A tyrosine on one of the target's helices stands out at this site, ringed by side chains from both chains of the starting antibody Fv. Acidic residues follow it along the helical surface, and lysines lie on the nearby strands and loop. The target is a transcriptional coactivator p15 (PC4) C-terminal domain-containing protein.

Target sequence: MGKEVTFEIVKELGVLSEGKNGWTKQVNIVKWNNGKPKLDIRDWNEDRSKMGKGITLNYDDVQLLFDILEDCKDDLDI

Starting Fv: VH: QVQLVQSGSELKKPGASVKVSCKASEYNITDSPMNWVKQAPGQGFEWMGWIYPLLEETTYAQGFTGRFVFSLDTSVSTAYLQISSLKAEDTATYYCANQKRTWLDYWGQGTTVTVSS VL: DVVMTQTPPSLPVNPGEPASISCRSSQSLGPRIQPYKVHWYLQKPGQSPQLLIYKASNRASGVPDRFSGSGSGTDFTLKISWVEAEDVGVYFCSQSHRSRTTFGGGTKLEIK

Computed backbone of the complex, before any changes:
Amino acid sequence: MGKEVTFEIVKELGVLSEGKNGWTKQVNIVKWNNGKPKLDIRDWNEDRSKMGKGITLNYDDVQLLFDILEDCKDDLDI
Amino acid sequence: QVQLVQSGSELKKPGASVKVSCKASEYNITDSPMNWVKQAPGQGFEWMGWIYPLLEETTYAQGFTGRFVFSLDTSVSTAYLQISSLKAEDTATYYCANQKRTWLDYWGQGTTVTVSS
Amino acid sequence: DVVMTQTPPSLPVNPGEPASISCRSSQSLGPRIQPYKVHWYLQKPGQSPQLLIYKASNRASGVPDRFSGSGSGTDFTLKISWVEAEDVGVYFCSQSHRSRTTFGGGTKLEIK
């Protein structure tokens, strides 16, 4: 029995990877429970009727994550 | 190419209000932050903040958290800066500028607001 | 907020001479200023500002290759390898750490 969580996909940004049975790891802008839009990285099934585990990043988190990735490019061989 | 066209210059008395418009073309006003920048006569730039409709975020710089309000009307692709209770120190040219990643890519032509008694 | 100290405030140069403008951030003990958040603008007389250099070192469209930018950490530099009359104006650096922009005080470049 899942929780009664509402969501709205405000914008589709991209797909990071494909999993089994039509699931994909997606990057979207999502409003959760009529909240402010946030960046969300999460597994979804084909029609987004089911959601997997993921992480939600607010605007400040996204900026800091990008800074961290820029700083450690050599560690990541990118 | 992106074009930002601002409303005409204004002469106001202290205590009045002004609403500066910034109409965007060749650019979806919802896709990135719209920034506002103040340039007082003979001086440099003060960033006033931005409004970003995609994320429903509005950020005001310190010193601009009171009498200054950013808004948008997406149906006419126009951003607005409203300044209430005008003071002499509000005399300046005000620019809108679209943000691309972290820089201010294109700037409007500026709107000069003069506040005098 | 991060303060960008820009030097010199006035830069008279003869045509054909090089020019160099420096911006230094106040965040000496905090996070380094990421170069991709440092930019340079030029405001020619009577005009609105225009983007000159983005991400510390990338020339905007239409900017001649005599303009170059560099820097990391707290120190950023704009160089003009030879100045032409059309370069007259006020140059500003900016930074956008944590999505909050601050500008340098400006450098007025003039022909001697």

Numbering is sequential along each chain, not by an antibody scheme. All structures and binding outcomes here are computer predictions, not measurements.

The tyrosine is target Tyr59, initially met by heavy-chain Trp50, Tyr52 and Leu55 and light-chain Ser99. Each variant is built on the best design so far, called the template.

## Variant 1

Light-chain Lys37→Arg changes a CDR-L1 residue that forms a salt bridge with target Asp67. The model says this greatly strengthens the interface, and the variant becomes the template.

Arginine keeps the bridge. Heavy-chain Pro33 and Gln99 now reach target Tyr59, and heavy-chain Arg101 gains a backbone hydrogen bond with target Gln63, while some light-chain contacts lapse. The broader guanidinium group may settle the whole Fv into a better position.

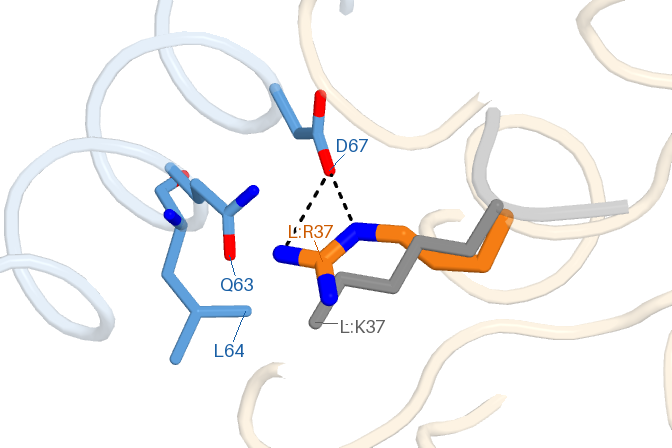
Light-chain Lys37→Arg near target Gln63, Leu64 and Asp67, with the old binder overlaid on the new pose (old side chain gray, new orange, target blue). Each close-up shows one of several predicted models, with close polar atoms joined by dashes; the description keeps to bonds found in a majority of the models.

## Variant 2

The mutations are heavy-chain Arg101→Gly + light-chain Arg32→Lys. The first arginine, in CDR-H3, bridges target Asp67 and Glu70, leans on Phe66 and makes the backbone bond with Gln63. The second pairs with target Asp71. Following these changes, the target is expected to be bound far worse than by the template.

Glycine only grazes target Tyr59 and Gln63, and lysine touches Asp71 without a salt bridge. Lost charge pairing along the acidic helix is the likely cost, though neither mutation is isolated.

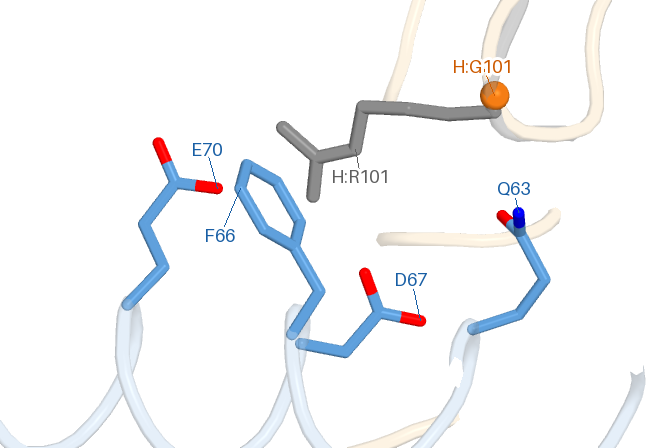
Heavy-chain Arg101→Gly with target Gln63, Phe66, Asp67 and Glu70.

## Variant 3

Light-chain Tyr36→His replaces a ring that lies against target Asp67, Glu70 and Asp71 and hydrogen-bonds to the last. In this variant, predicted recognition of the target is poorer, so the template stands.

Histidine makes no lasting contact, and light-chain Arg32 lets go of target Asp71. The shorter side chain probably cannot span the gap.

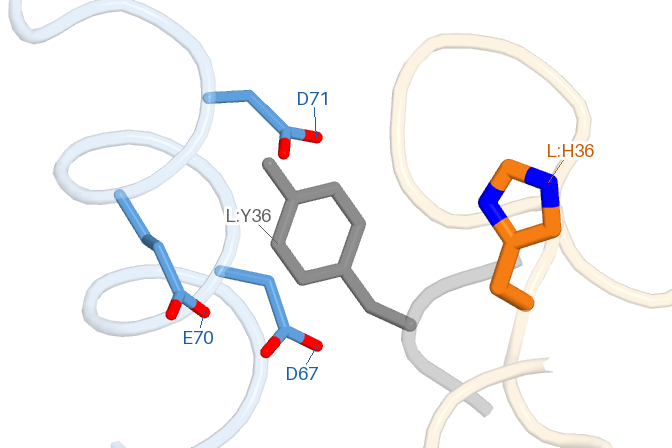
Light-chain Tyr36→His with target Asp67, Glu70 and Asp71.

## Variant 4

Heavy-chain Tyr52→Phe + Leu55→Phe alters two CDR-H2 residues resting on target Tyr59, with the leucine also meeting target Ile29 and Pro37. The model says the pair strengthens the interface, and both mutations enter the template.

Heavy-chain Phe52 stays on target Tyr59, and Phe55 lies against target Ile29, Lys38 and Tyr59, although heavy-chain Gln99 loses its hydrogen bond. A larger ring at 55 may fill the space between strands and helix better, but the gain belongs to the pair.

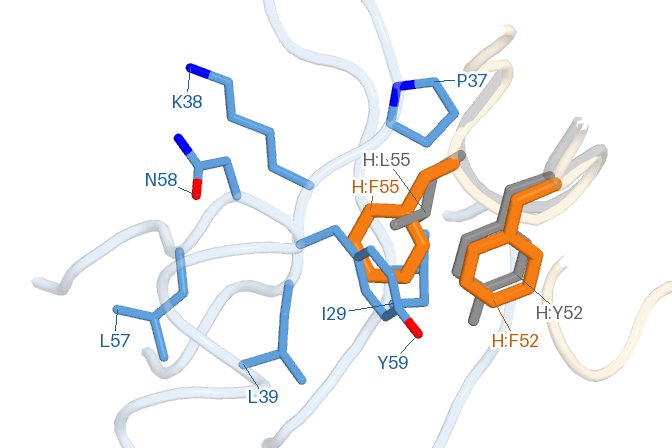
Heavy-chain Tyr52→Phe + Leu55→Phe with target residues including Ile29, Pro37, Lys38 and Tyr59.

## Variant 5

Heavy-chain Trp50→Phe + Phe52→Ser changes two aromatics that touch target Tyr59. Following these mutations, predicted binding is far worse than the template's.

The new phenylalanine only brushes the tyrosine, and serine has no stable contact. This suggests that enclosing the target ring takes bulk at one or both positions.

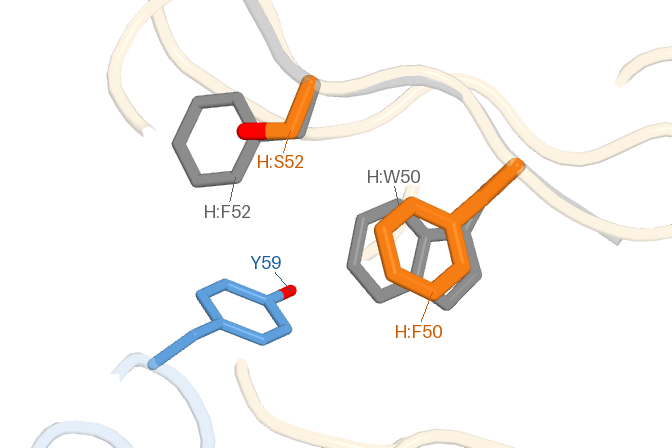
Heavy-chain Trp50→Phe + Phe52→Ser with target Tyr59.

## Variant 6

Light-chain Tyr36→Val + Arg98→Gln replaces the ring on target Asp67, Glu70 and Asp71, and a CDR-L3 arginine that skims target Asp60. In this variant, computed recognition is poorer.

Glutamine still skims target Asp60, but valine holds no contact, and light-chain Arg32 and Arg37 lose their salt bridges. New contacts from light-chain Gln34 and Pro35 apparently do not compensate. As with histidine, losing the tyrosine seems to unsettle CDR-L1.

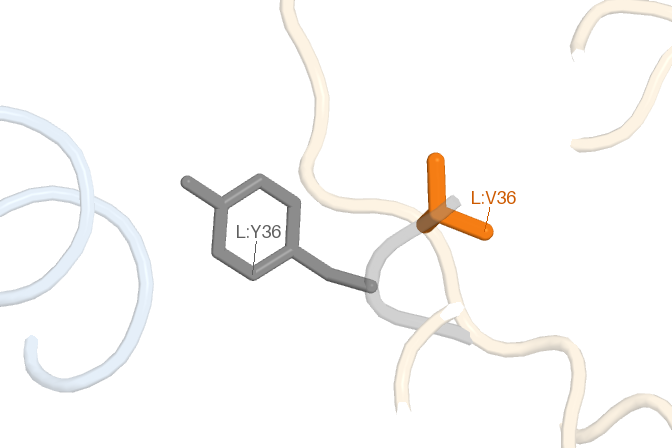
Light-chain Tyr36→Val, with the old binder overlaid on the new pose and no target residue near enough to draw.

## Variant 7

Heavy-chain Phe55→Ile swaps the ring touching target Ile29, Lys38 and Tyr59 for a branched aliphatic group. The model says this greatly weakens the interface.

Isoleucine retains only target Tyr59. Both leucine and phenylalanine reach target Ile29 from here, so shape and reach probably matter beyond hydrophobicity alone.

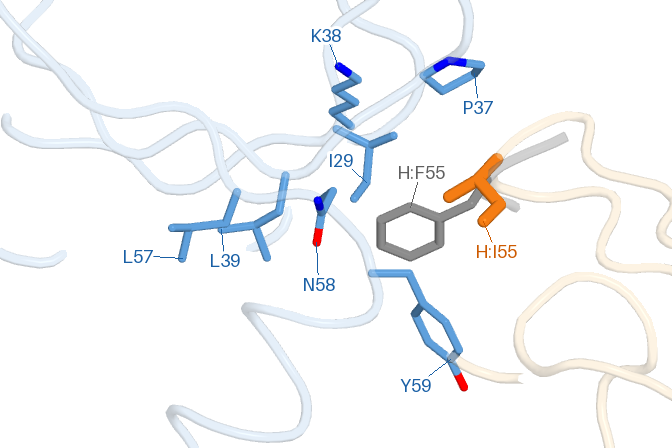
Heavy-chain Phe55→Ile with target residues including Ile29, Lys38 and Tyr59.

## Variant 8

Heavy-chain Leu54→Lys + light-chain Ile33→Val changes a leucine on target Ile29 and an isoleucine in faint contact with target Leu64, Asp67 and Ile68. Following this pair, the target is expected to be bound far worse than by the template.

No reliable pose emerges, so contacts cannot explain the result. One possibility is that the new positive charge sits badly near target Lys11.

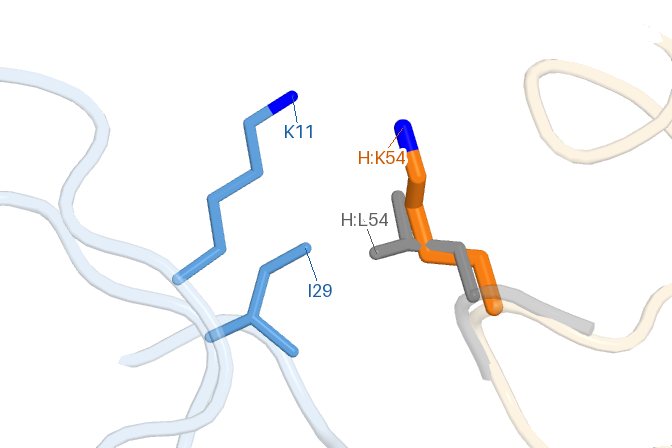
Heavy-chain Leu54→Lys with target Lys11 and Ile29.

## Variant 9

Light-chain Arg98→Lys keeps the charge of a residue that only skims target Asp60. In this variant, predicted recognition is about the same, and the template keeps arginine.

Lysine makes the same marginal contact, suggesting that little depends on which basic residue sits here.

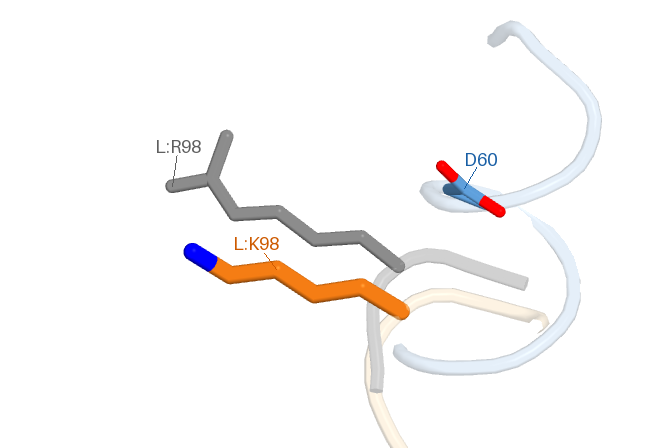
Light-chain Arg98→Lys with target Asp60.

## Variant 10

Heavy-chain Phe52→Tyr + light-chain Arg32→Ser restores a hydroxyl to the ring on target Tyr59 and replaces the arginine paired with target Asp71. The model says the pair weakens the interface.

Tyrosine keeps the ring contact, but serine does not engage the target, and heavy-chain Glu57 loses its bridge to target Lys36. The missing salt bridges plausibly contribute, although the hydroxyl may carry its own cost.

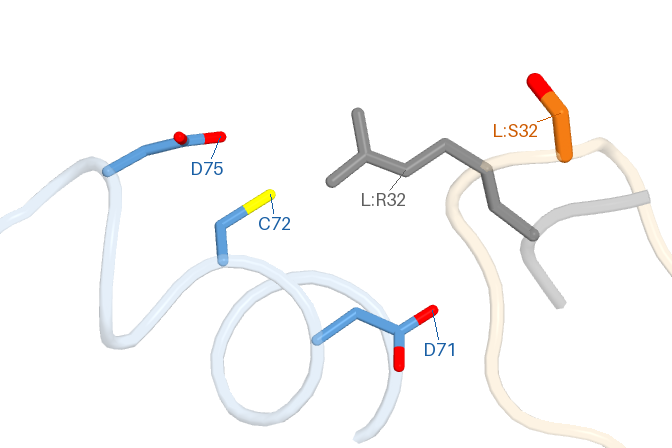
Light-chain Arg32→Ser with target Asp71, Cys72 and Asp75.

## Variant 11

Heavy-chain Pro53→Arg + light-chain Ile33→Leu changes a proline with no lasting target contact and the isoleucine that grazes target Leu64, Asp67 and Ile68. Following these mutations, predicted binding is better than the template's, and both are carried forward.

Leucine settles against target Asp67, Ile68 and Asp71, and heavy-chain Gln99 regains its hydrogen bond to target Tyr59. Leucine's shape probably suits the helix better. The arginine has no stable contact, but an indirect effect on CDR-H2 remains possible.

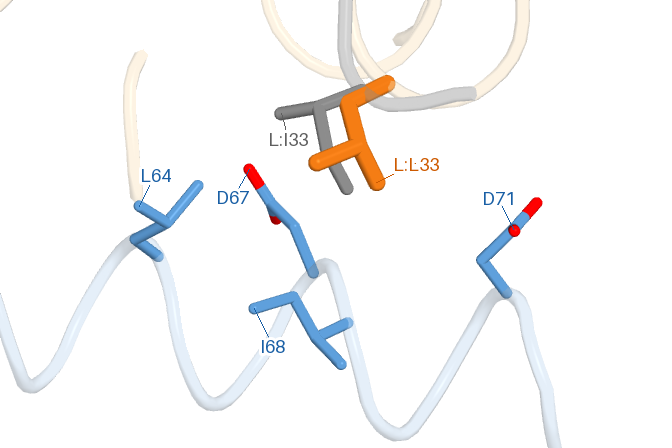
Light-chain Ile33→Leu with target Leu64, Asp67, Ile68 and Asp71.

## Variant 12

Light-chain Arg98→Lys + Ser99→Phe changes the arginine skimming target Asp60 and a serine that hydrogen-bonds to target Asp60 and Gln63. In this variant, modelled recognition is far poorer.

Phenylalanine touches both of the serine's partners without those bonds, and lysine makes no stable contact. Since the lysine alone is neutral on the previous template, a bulky ring in this polar spot is the likelier cause.

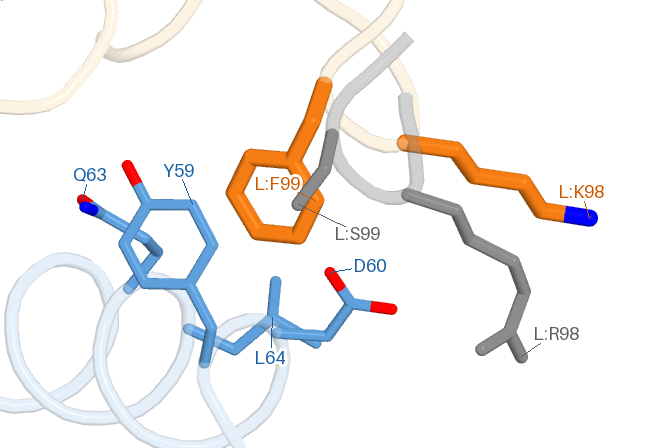
Light-chain Arg98→Lys + Ser99→Phe with target Tyr59, Asp60, Gln63 and Leu64.

## Variant 13

Heavy-chain Pro33→Asn + light-chain Ser99→Gly replaces the CDR-H1 proline on target Tyr59 and the serine bonded to target Asp60 and Gln63. The model says this greatly weakens the interface.

The pose is too uncertain for contacts to be read. Loss of the proline's packing, loss of the hydroxyl or looser loops could each contribute.

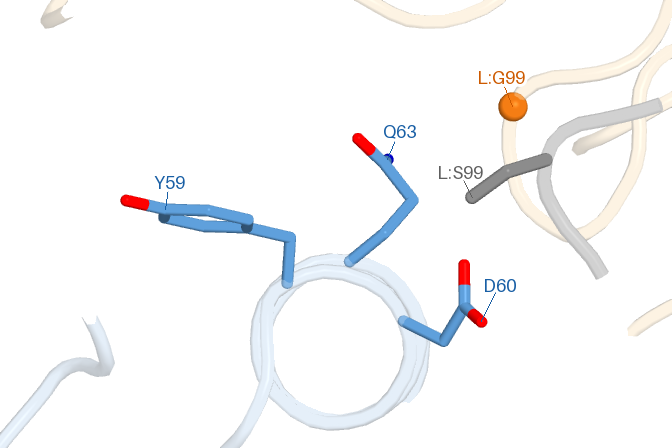
Light-chain Ser99→Gly with target Tyr59, Asp60 and Gln63.

## Variant 14

Heavy-chain Phe52→Leu + light-chain Arg37→Lys changes a ring on target Tyr59 and an arginine bridging target Asp67. Following this pair, the target is expected to be bound worse than by the template.

Leucine still meets the tyrosine, while lysine rests on target Leu64 with no bridge. Light-chain Arg32 loses its bridge too, and heavy-chain Gln99 its hydrogen bond. This fits the preference for arginine in variant 1, though leucine may share the cost.

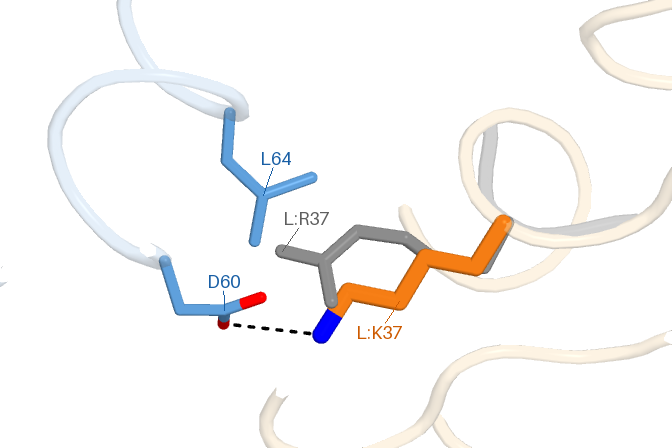
Light-chain Arg37→Lys with target Asp60 and Leu64, the old binder overlaid on the new pose.

## Variant 15

Heavy-chain Leu54→Arg + light-chain Ser99→Asp replaces the leucine against target Lys11 and Ile29 and the serine bonded to target Asp60 and Gln63. In this variant, predicted recognition is far poorer.

Each new side chain meets a like charge: arginine at target Lys11, aspartate at target Asp60. Heavy-chain Asp31 loses its bridge to target Lys11. Repulsion probably outweighs a new bridge between light-chain Arg98 and target Asp60.

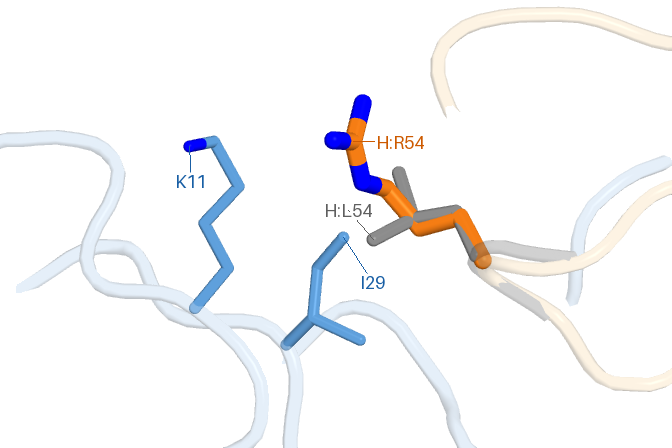
Heavy-chain Leu54→Arg with target Lys11 and Ile29.

## Variant 16

Heavy-chain Leu54→Tyr + light-chain Lys55→Asn changes the leucine on target Lys11 and Ile29 and a CDR-L2 lysine paired with target Glu70. The model says this greatly weakens the interface.

Tyrosine keeps the leucine's partners, and asparagine trades the bridge for a hydrogen bond to target Asp67. Despite some new packing elsewhere, heavy-chain Asp31, Trp50 and Arg101 lose contacts with target Lys11, Tyr59 and Gln63, respectively. Added bulk, lost charge or both may shift the Fv.

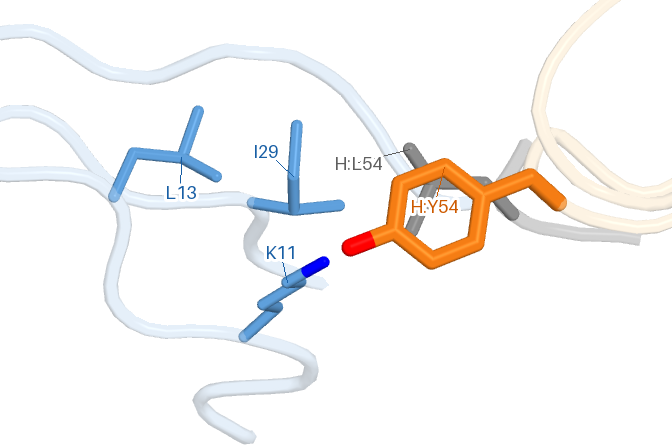
Heavy-chain Leu54→Tyr with target Lys11, Leu13 and Ile29.

## The resulting design

The best design is variant 11, predicted to bind far better than the start. It carries heavy-chain Tyr52→Phe + Pro53→Arg + Leu55→Phe and light-chain Ile33→Leu + Lys37→Arg.

Final Fv: VH: QVQLVQSGSELKKPGASVKVSCKASEYNITDSPMNWVKQAPGQGFEWMGWIFRLFEETTYAQGFTGRFVFSLDTSVSTAYLQISSLKAEDTATYYCANQKRTWLDYWGQGTTVTVSS VL: DVVMTQTPPSLPVNPGEPASISCRSSQSLGPRLQPYRVHWYLQKPGQSPQLLIYKASNRASGVPDRFSGSGSGTDFTLKISWVEAEDVGVYFCSQSHRSRTTFGGGTKLEIK

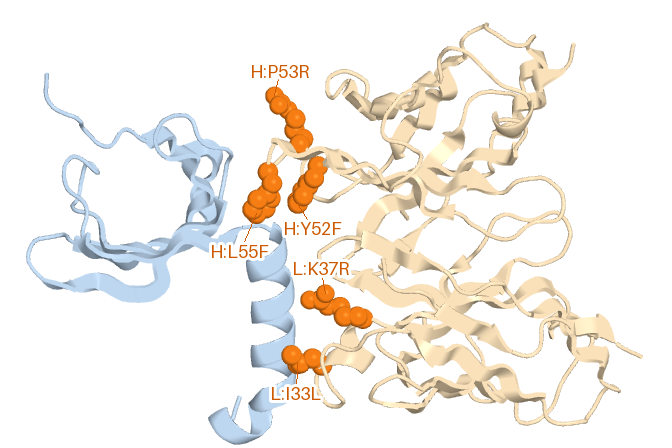
The final complex, with the target pale blue, the binder pale orange and side chains that differ from the start as orange spheres.

Around target Tyr59, the predictions favor a nonpolar enclosure of heavy-chain Pro33, Trp50, Phe52 and Phe55, with a hydrogen bond from heavy-chain Gln99. Heavy-chain position 55 does best when it also reaches target Ile29. On the strands, heavy-chain Leu54 covers target Lys11 and Ile29, while heavy-chain Asp31 and Glu56 pair with target Lys11 and Lys31.

Along target Asp67, Glu70 and Asp71, they favor long basic side chains: light-chain Arg37, the clearest single gain, together with light-chain Arg32 and Lys55 and heavy-chain Arg101. Light-chain Leu33 and Tyr36 supply packing there, and small, polar light-chain Ser99 suits target Asp60 and Gln63.

They disfavor shrinking the aromatics around target Tyr59, shortening light-chain Tyr36, giving up salt bridges to the helix, crowding light-chain position 99, and placing like charges beside target Lys11 or Asp60. Several of these preferences rest on paired mutations, so each residue's share remains uncertain.